How does a small protein grip a surface that is both greasy and charged? Our target, pathogenesis-related protein 10 from Petrosaviidae (possibly one domain of it), poses that problem: hydrophobic loops lie beside a helix bearing acidic and basic side chains.

The target sequence: MASTNSWTVEIASPVAAPRLFRAAVMDWHTLAPKVTSHVVASAHPVEGEGGVGSVRQFNFTSAMPFGFVKERLEFLDVDKCECKSTLVEGGGIGVAIETAASHVKVESAAGGGCVVKVDSTYKLLPGVEVQDEITKAKESVTNIFKAAEAYLVANPEAYN

Our starting minibinder: EEIKLKLPKNATEEDIDKFIKELKELLEKYKNDPEKVEEAKRQFQDNFVKNAPAKKIKLFKKLVKKYFKDDKNFQEWYEVFMAALIFGFGYPQ

Modelled complex:
Amino acid sequence: MASTNSWTVEIASPVAAPRLFRAAVMDWHTLAPKVTSHVVASAHPVEGEGGVGSVRQFNFTSAMPFGFVKERLEFLDVDKCECKSTLVEGGGIGVAIETAASHVKVESAAGGGCVVKVDSTYKLLPGVEVQDEITKAKESVTNIFKAAEAYLVANPEAYN
Amino acid sequence: EEIKLKLPKNATEEDIDKFIKELKELLEKYKNDPEKVEEAKRQFQDNFVKNAPAKKIKLFKKLVKKYFKDDKNFQEWYEVFMAALIFGFGYPQ
């Protein structure tokens, strides 16, 4: 797997799709330092006002091997709970990866909850191979959505 | 007494072998000193991110398996580190 590859993970949640999308995706830069403070030290928009083309920065604690990432919002449909983002600076850019993009869609499920589908598309630098790292990445993405879910369950009035 | 771990720019296979072997030696030497173990891991990460050639990352994985074959905790740590580098969100639990 020497160049462009992808993986997908699906995450079920009892939280309604628009509510989970607002917390775990649209406002994640606000919530992450609160609910995953052992990893995210701070996060904030650095370019734009949250629409397509905007960039947000996540600053990490020493739990991560790099100090920050910046991601750009490439596509957003609030009504469909769908977005696409690219990693534009920091993280593994120039170290292990050339490009990375994500596609998140949250679909309502019968009975009131939802299913989150996350697709990661990435291009590795020459000579880099992935094996068990994909499993770790799927676990991490799942943990992000479950941290947001736990917050929403504990705070019924948040992100309504 | 101070921990010094360095990977040169344009590291050769010999440089990488020495780098990982030195890490193993440091972790063994200071196995009862958590602060020094964390410092050695920190220096490993910093040197890797700054200077590891992308084309030789496969060699790093091979050598970690070689030198740390009996240390499953370190192998797990290395996998989380690599997942974070590749995907940007290898969040430790």

All structures and binding outcomes here are computed, and none is measured in the lab. Each variant is built on the best design so far, the current lead, and compared with it.

## Variant 1: positions 45 and 76

We begin with Gln45Ile+Glu76Trp, and predicted binding deteriorates. In the starting binder, Gln45 of helix 2 rests on the target's Pro65, while Glu76 of helix 4 forms a salt bridge with its Lys136. Tryptophan cannot supply that charge, a possible cause, but the variant has no reliable pose to inspect.

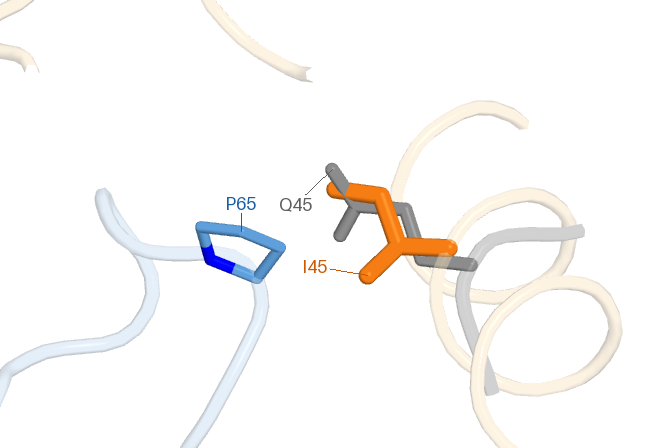
Gln45Ile near the target's Pro65, with the old side chain gray, the new one orange and target residues blue. The close-ups each come from a single predicted structure, whose polar contacts are dashed; the text follows the consensus of the predictions, so the two can differ.

## Variant 2: positions 45 and 54

For Gln45Tyr+Ala54Leu, predicted binding is lower. Tyr45 keeps the target's Pro65 and adds Phe66, while position 54, in helix 3, trades Leu125 for Val95 and Val128. Yet the binder's Ile57, Ala83 and Ala84 each lose some packing, so the added bulk may unsettle the fit.

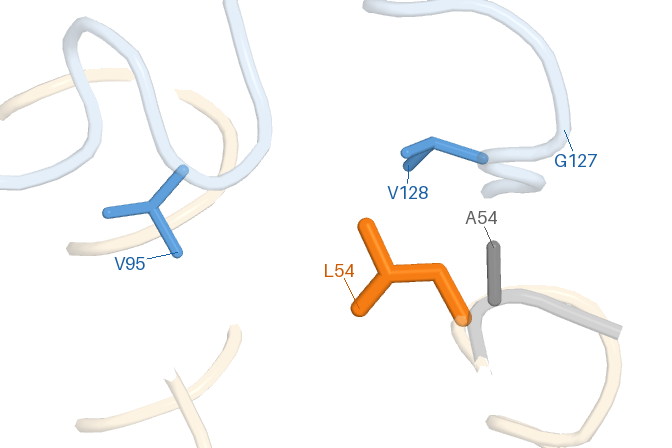
Ala54Leu with the target's Val95, Gly127 and Val128, the old binder overlaid on the new pose.

## Variant 3: positions 57 and 86

With Ile57Trp+Ile86Arg in place, the binder is expected to bind far worse. Ile57 originally touches the target's Ala96 and Val128, and Ile86 sits against Ile97, Val130 and Glu133. No trustworthy pose emerges. Burying arginine in this largely hydrophobic patch could be costly, though tryptophan may also be too big.

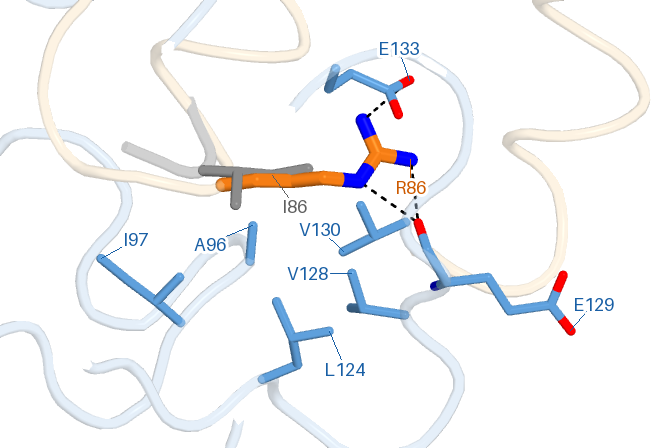
Ile86Arg amid target residues including Ile97, Val130 and Glu133.

## Variant 4: positions 85 and 92

If we make Leu85Ile+Pro92Val, the current lead is roughly matched in predicted binding. Ile85, in helix 4, retains the target's Pro65, Phe66 and Val95 but loses the backbone hydrogen bond to Gly92. Position 92, in the binder's tail, moves from Ala63 to Phe60. These hydrophobic exchanges seem tolerated, and we keep the starting design.

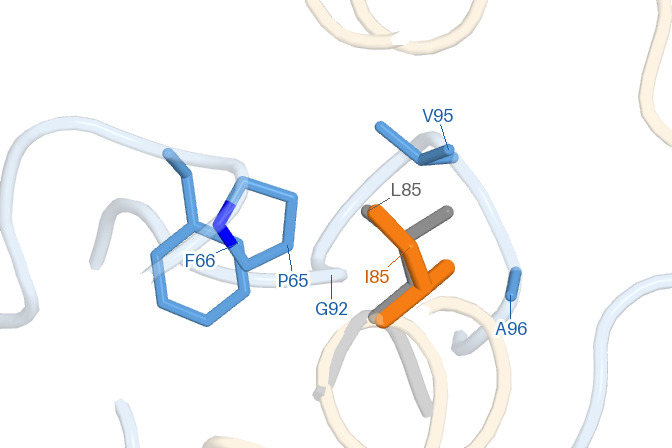
Leu85Ile beside the target's Pro65, Phe66, Gly92 and Val95.

## Variant 5: positions 81 and 89

Next is Phe81Leu+Phe89Leu, and modelled binding deteriorates. Leu81 still meets the target's Pro65. In the tail, Phe89 lies against Trp7, Ala137 and Val141, with a backbone hydrogen bond to Ser140, whereas Leu89 reaches only Met64. We cannot say which replacement is responsible.

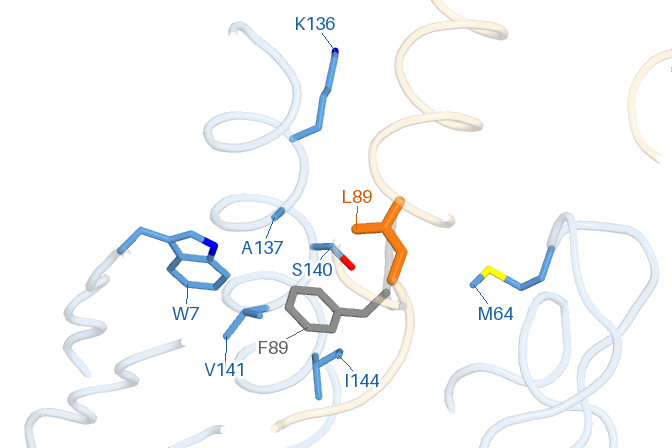
Phe89Leu with target residues including Trp7, Met64, Ala137 and Val141.

## Variant 6: position 37

For Val37Ala, predicted binding is essentially steady. Neither side chain at this helix 2 position makes lasting contact with the target, which probably explains the indifference. The current lead stays.

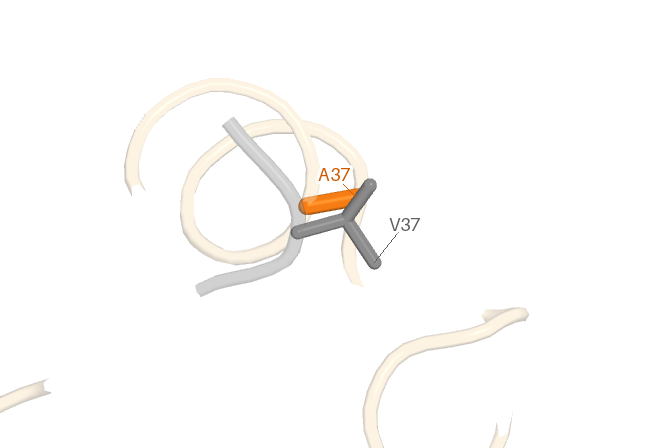
Val37Ala, with no target residue near enough to draw.

## Variant 7: positions 79 and 89

With Glu79Gln+Phe89His in place, the binder is expected to bind better, and this becomes the current lead. Glu79, in helix 4, sits near the target's Asp132, acid against acid; neutral Gln79 hydrogen-bonds to it instead. His89 gives up phenylalanine's contacts and merely grazes Val69 and Glu71, and the binder's Leu85 loses its bond to Gly92.

Relieved repulsion is an attractive explanation, though neither replacement is tested alone. Notice that lost Phe89 packing cannot by itself explain variant 5.

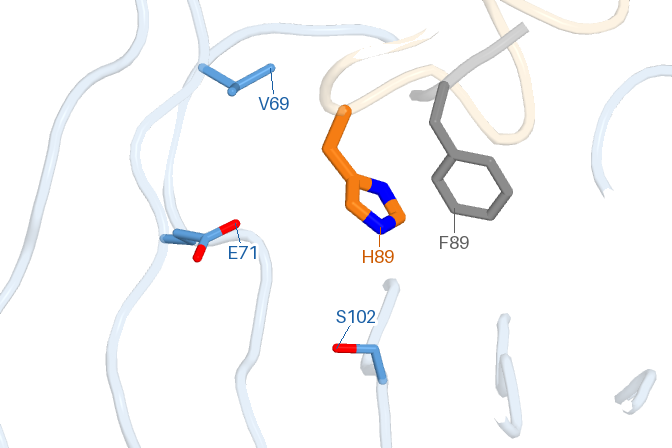
Phe89His with the target's Val69, Glu71 and Ser102, the old binder overlaid on the new pose.

## Variant 8: positions 76 and 81

If we make Glu76Asp+Phe81Tyr, the current lead is predicted to remain the far better binder. No dependable pose results. Shorter aspartate may fail to reach the target's Lys136, or tyrosine's hydroxyl may sit badly beside Pro65. Even conservative replacements can matter.

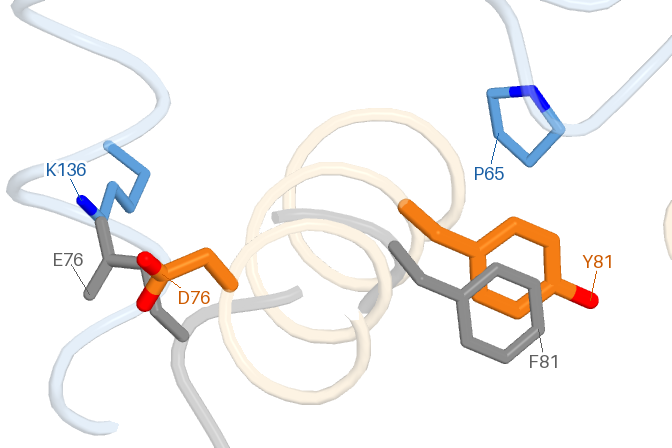
Phe81Tyr and Glu76Asp with the target's Pro65 and Lys136.

## Variant 9: positions 80 and 91

Now take Val80Asp+Tyr91Val: predicted binding improves, and we carry both forward. Position 80, in helix 4, already leans on the target's Lys136, and aspartate adds a salt bridge to that packing. In the tail, Tyr91's contact with Val141 gives way to Val91 brushing Glu71, and the Gln79 hydrogen bond disappears. The new charge pair plausibly outweighs these losses.

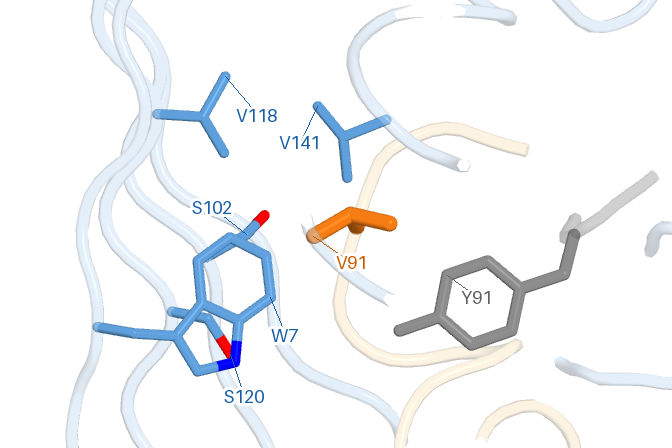
Tyr91Val with target residues including Trp7, Ser102 and Val141, the old binder overlaid on the new pose.

## Variant 10: position 57

For Ile57Phe, predicted binding is higher, giving us a new current lead. Ile57 by now touches only the target's Ala96, whereas phenylalanine spans Val95, Ala96 and Val128. The ring appears to cover this hydrophobic patch well enough to offset the binder's Lys61 losing its links to Glu129 and Glu133.

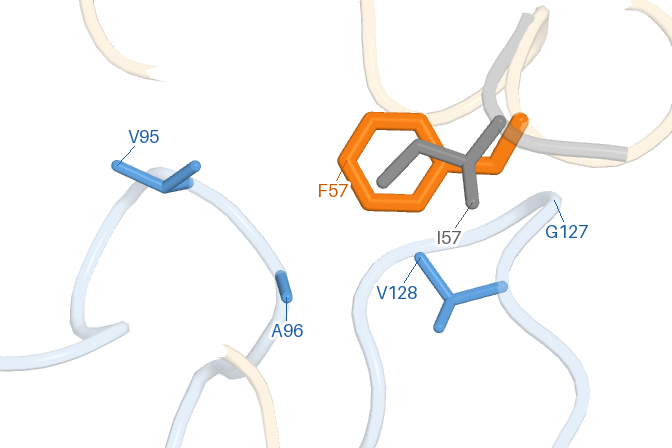
Ile57Phe against the target's Val95, Ala96, Gly127 and Val128.

## Variant 11: position 92

With Pro92Arg in place, the binder is expected to bind about the same. In the current lead, Pro92 touches the target's Phe145 and its backbone hydrogen-bonds to Ser102. Arginine finds no stable partner, so those contacts seem dispensable. We keep proline.

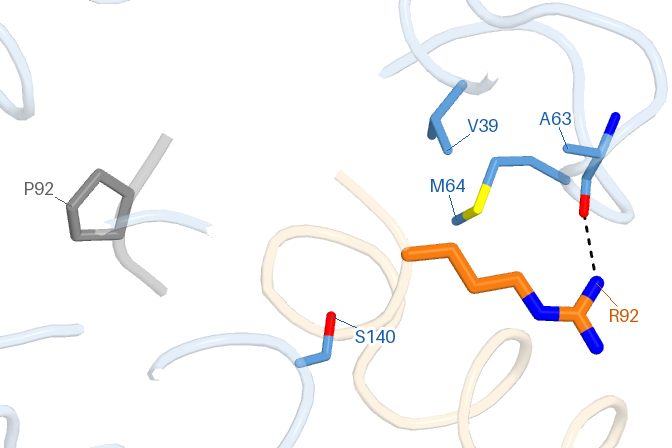
Pro92Arg with the target's Val39, Ala63, Met64 and Ser140, the old binder overlaid on the new pose.

## Variant 12: position 91

If we make Val91Tyr, the current lead is roughly matched in predicted binding, and it stays. Valine here contacts the target's Phe58 and Glu71, while tyrosine settles on Val39, Phe60 and Ile144. Since restoring tyrosine changes little, Asp80 probably accounts for the gain in variant 9.

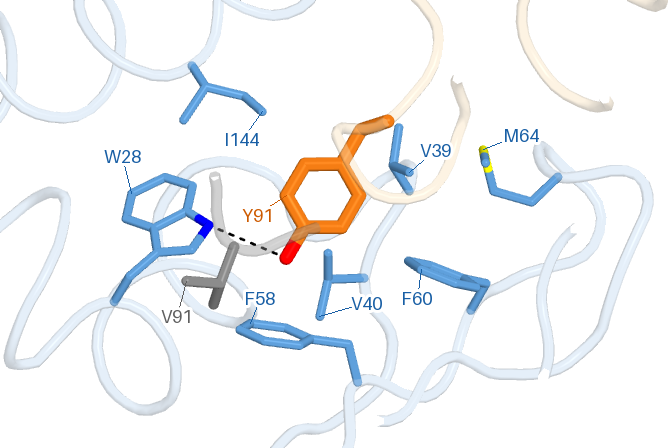
Val91Tyr with target residues including Val39, Phe58, Phe60 and Ile144, the old binder overlaid on the new pose.

## Variant 13: positions 49 and 85

We turn to Val49Pro+Leu85Ile, and modelled binding deteriorates sharply. Position 49 only skims the target before and after, while position 85 keeps Val95 and trades Phe66 for Pro65 and Ala96. The pose shifts, bringing the binder's Phe48 and Lys50 onto Val95 but breaking Glu76's salt bridge to Lys136. Ile85 is tolerated in variant 4, so we suspect that proline distorts helix 2.

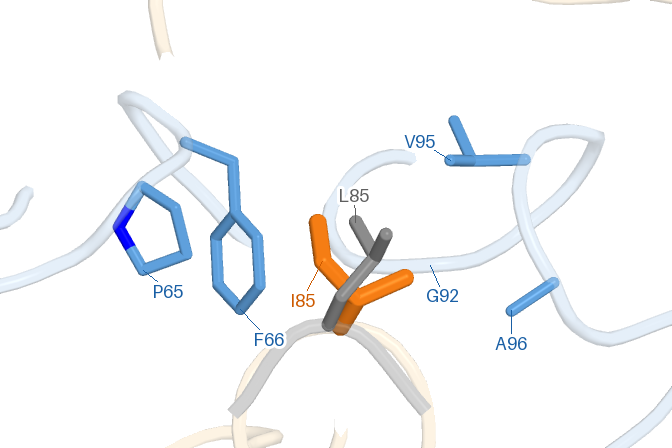
Leu85Ile beside the target's Pro65, Phe66, Val95 and Ala96.

## Variant 14: position 83

For Ala83Pro, predicted binding is much lower. Like alanine, proline lies against the target's Glu133 and Lys136, but it lacks the backbone NH that a helix needs. Although the binder's Lys61 regains Glu133, Glu76 loses its salt bridge to Lys136 and Asp80 its packing there. A distorted helix 4 is the likely cause.

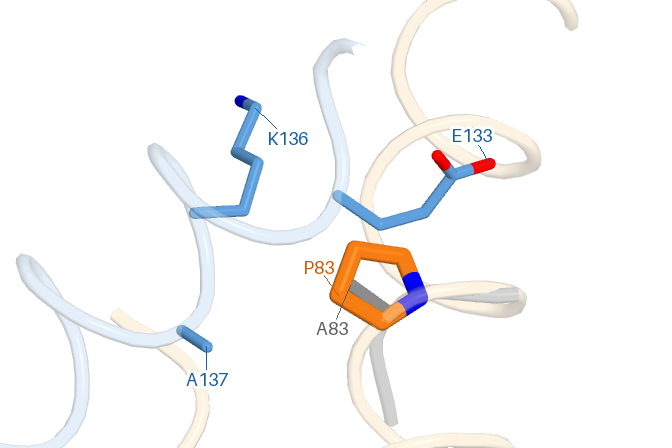
Ala83Pro facing the target's Glu133, Lys136 and Ala137.

## Variant 15: position 54

With Ala54Asn in place, the binder is expected to bind about the same, so alanine stays. Asparagine preserves contact with the target's Leu125 and adds a hydrogen bond to Pro126's backbone. That bond may simply replace one to water.

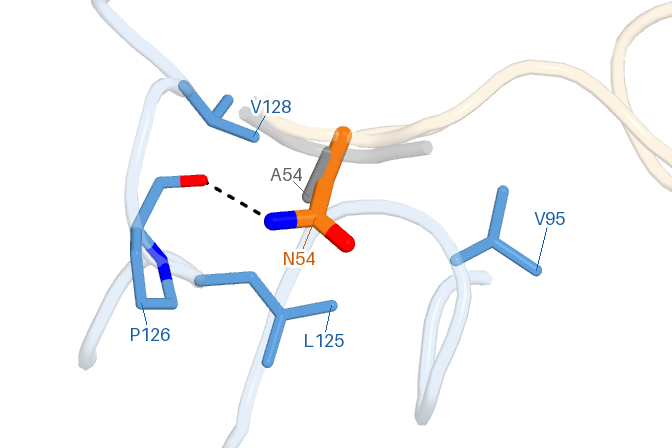
Ala54Asn near the target's Val95, Leu125, Pro126 and Val128.

## What the target wants

The best design carries Ile57Phe+Glu79Gln+Val80Asp+Phe89His+Tyr91Val. It has a confidently modelled interface and is predicted to bind far better than the start.

Its sequence: EEIKLKLPKNATEEDIDKFIKELKELLEKYKNDPEKVEEAKRQFQDNFVKNAPAKKFKLFKKLVKKYFKDDKNFQEWYQDFMAALIFGHGVPQ

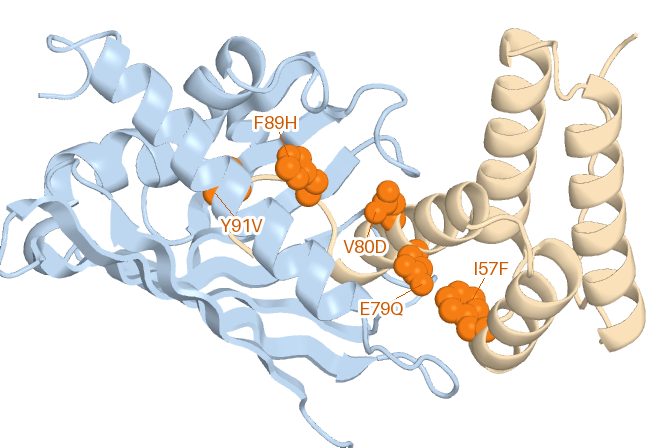
The final complex, with the target pale blue, the binder pale orange and side chains that differ from the start as orange spheres.

The predictions favor an intact helix 4 presenting hydrophobic side chains: Phe81 and Ala84 on the target's Pro65, Leu85 on Phe66 and Val95, Ile86 on Val128 and Val130, and Phe87 among Trp7, Tyr122 and Ile134. Phe87 is never varied, so its importance is inferred from contacts. From helix 3, they favor phenylalanine at 57, with Lys58 pairing with the target's Glu129.

Around the target's Lys136 they favor acids, Glu76 and Asp80, with alanine at 83 and probably a neutral residue at 79, near Asp132. Binder positions 91 and 92 appear permissive. The clearest thing to avoid is proline at 83. On the evidence of paired replacements only, the predictions also discourage proline at 49, arginine at 86, and changes to Glu76 or Phe81.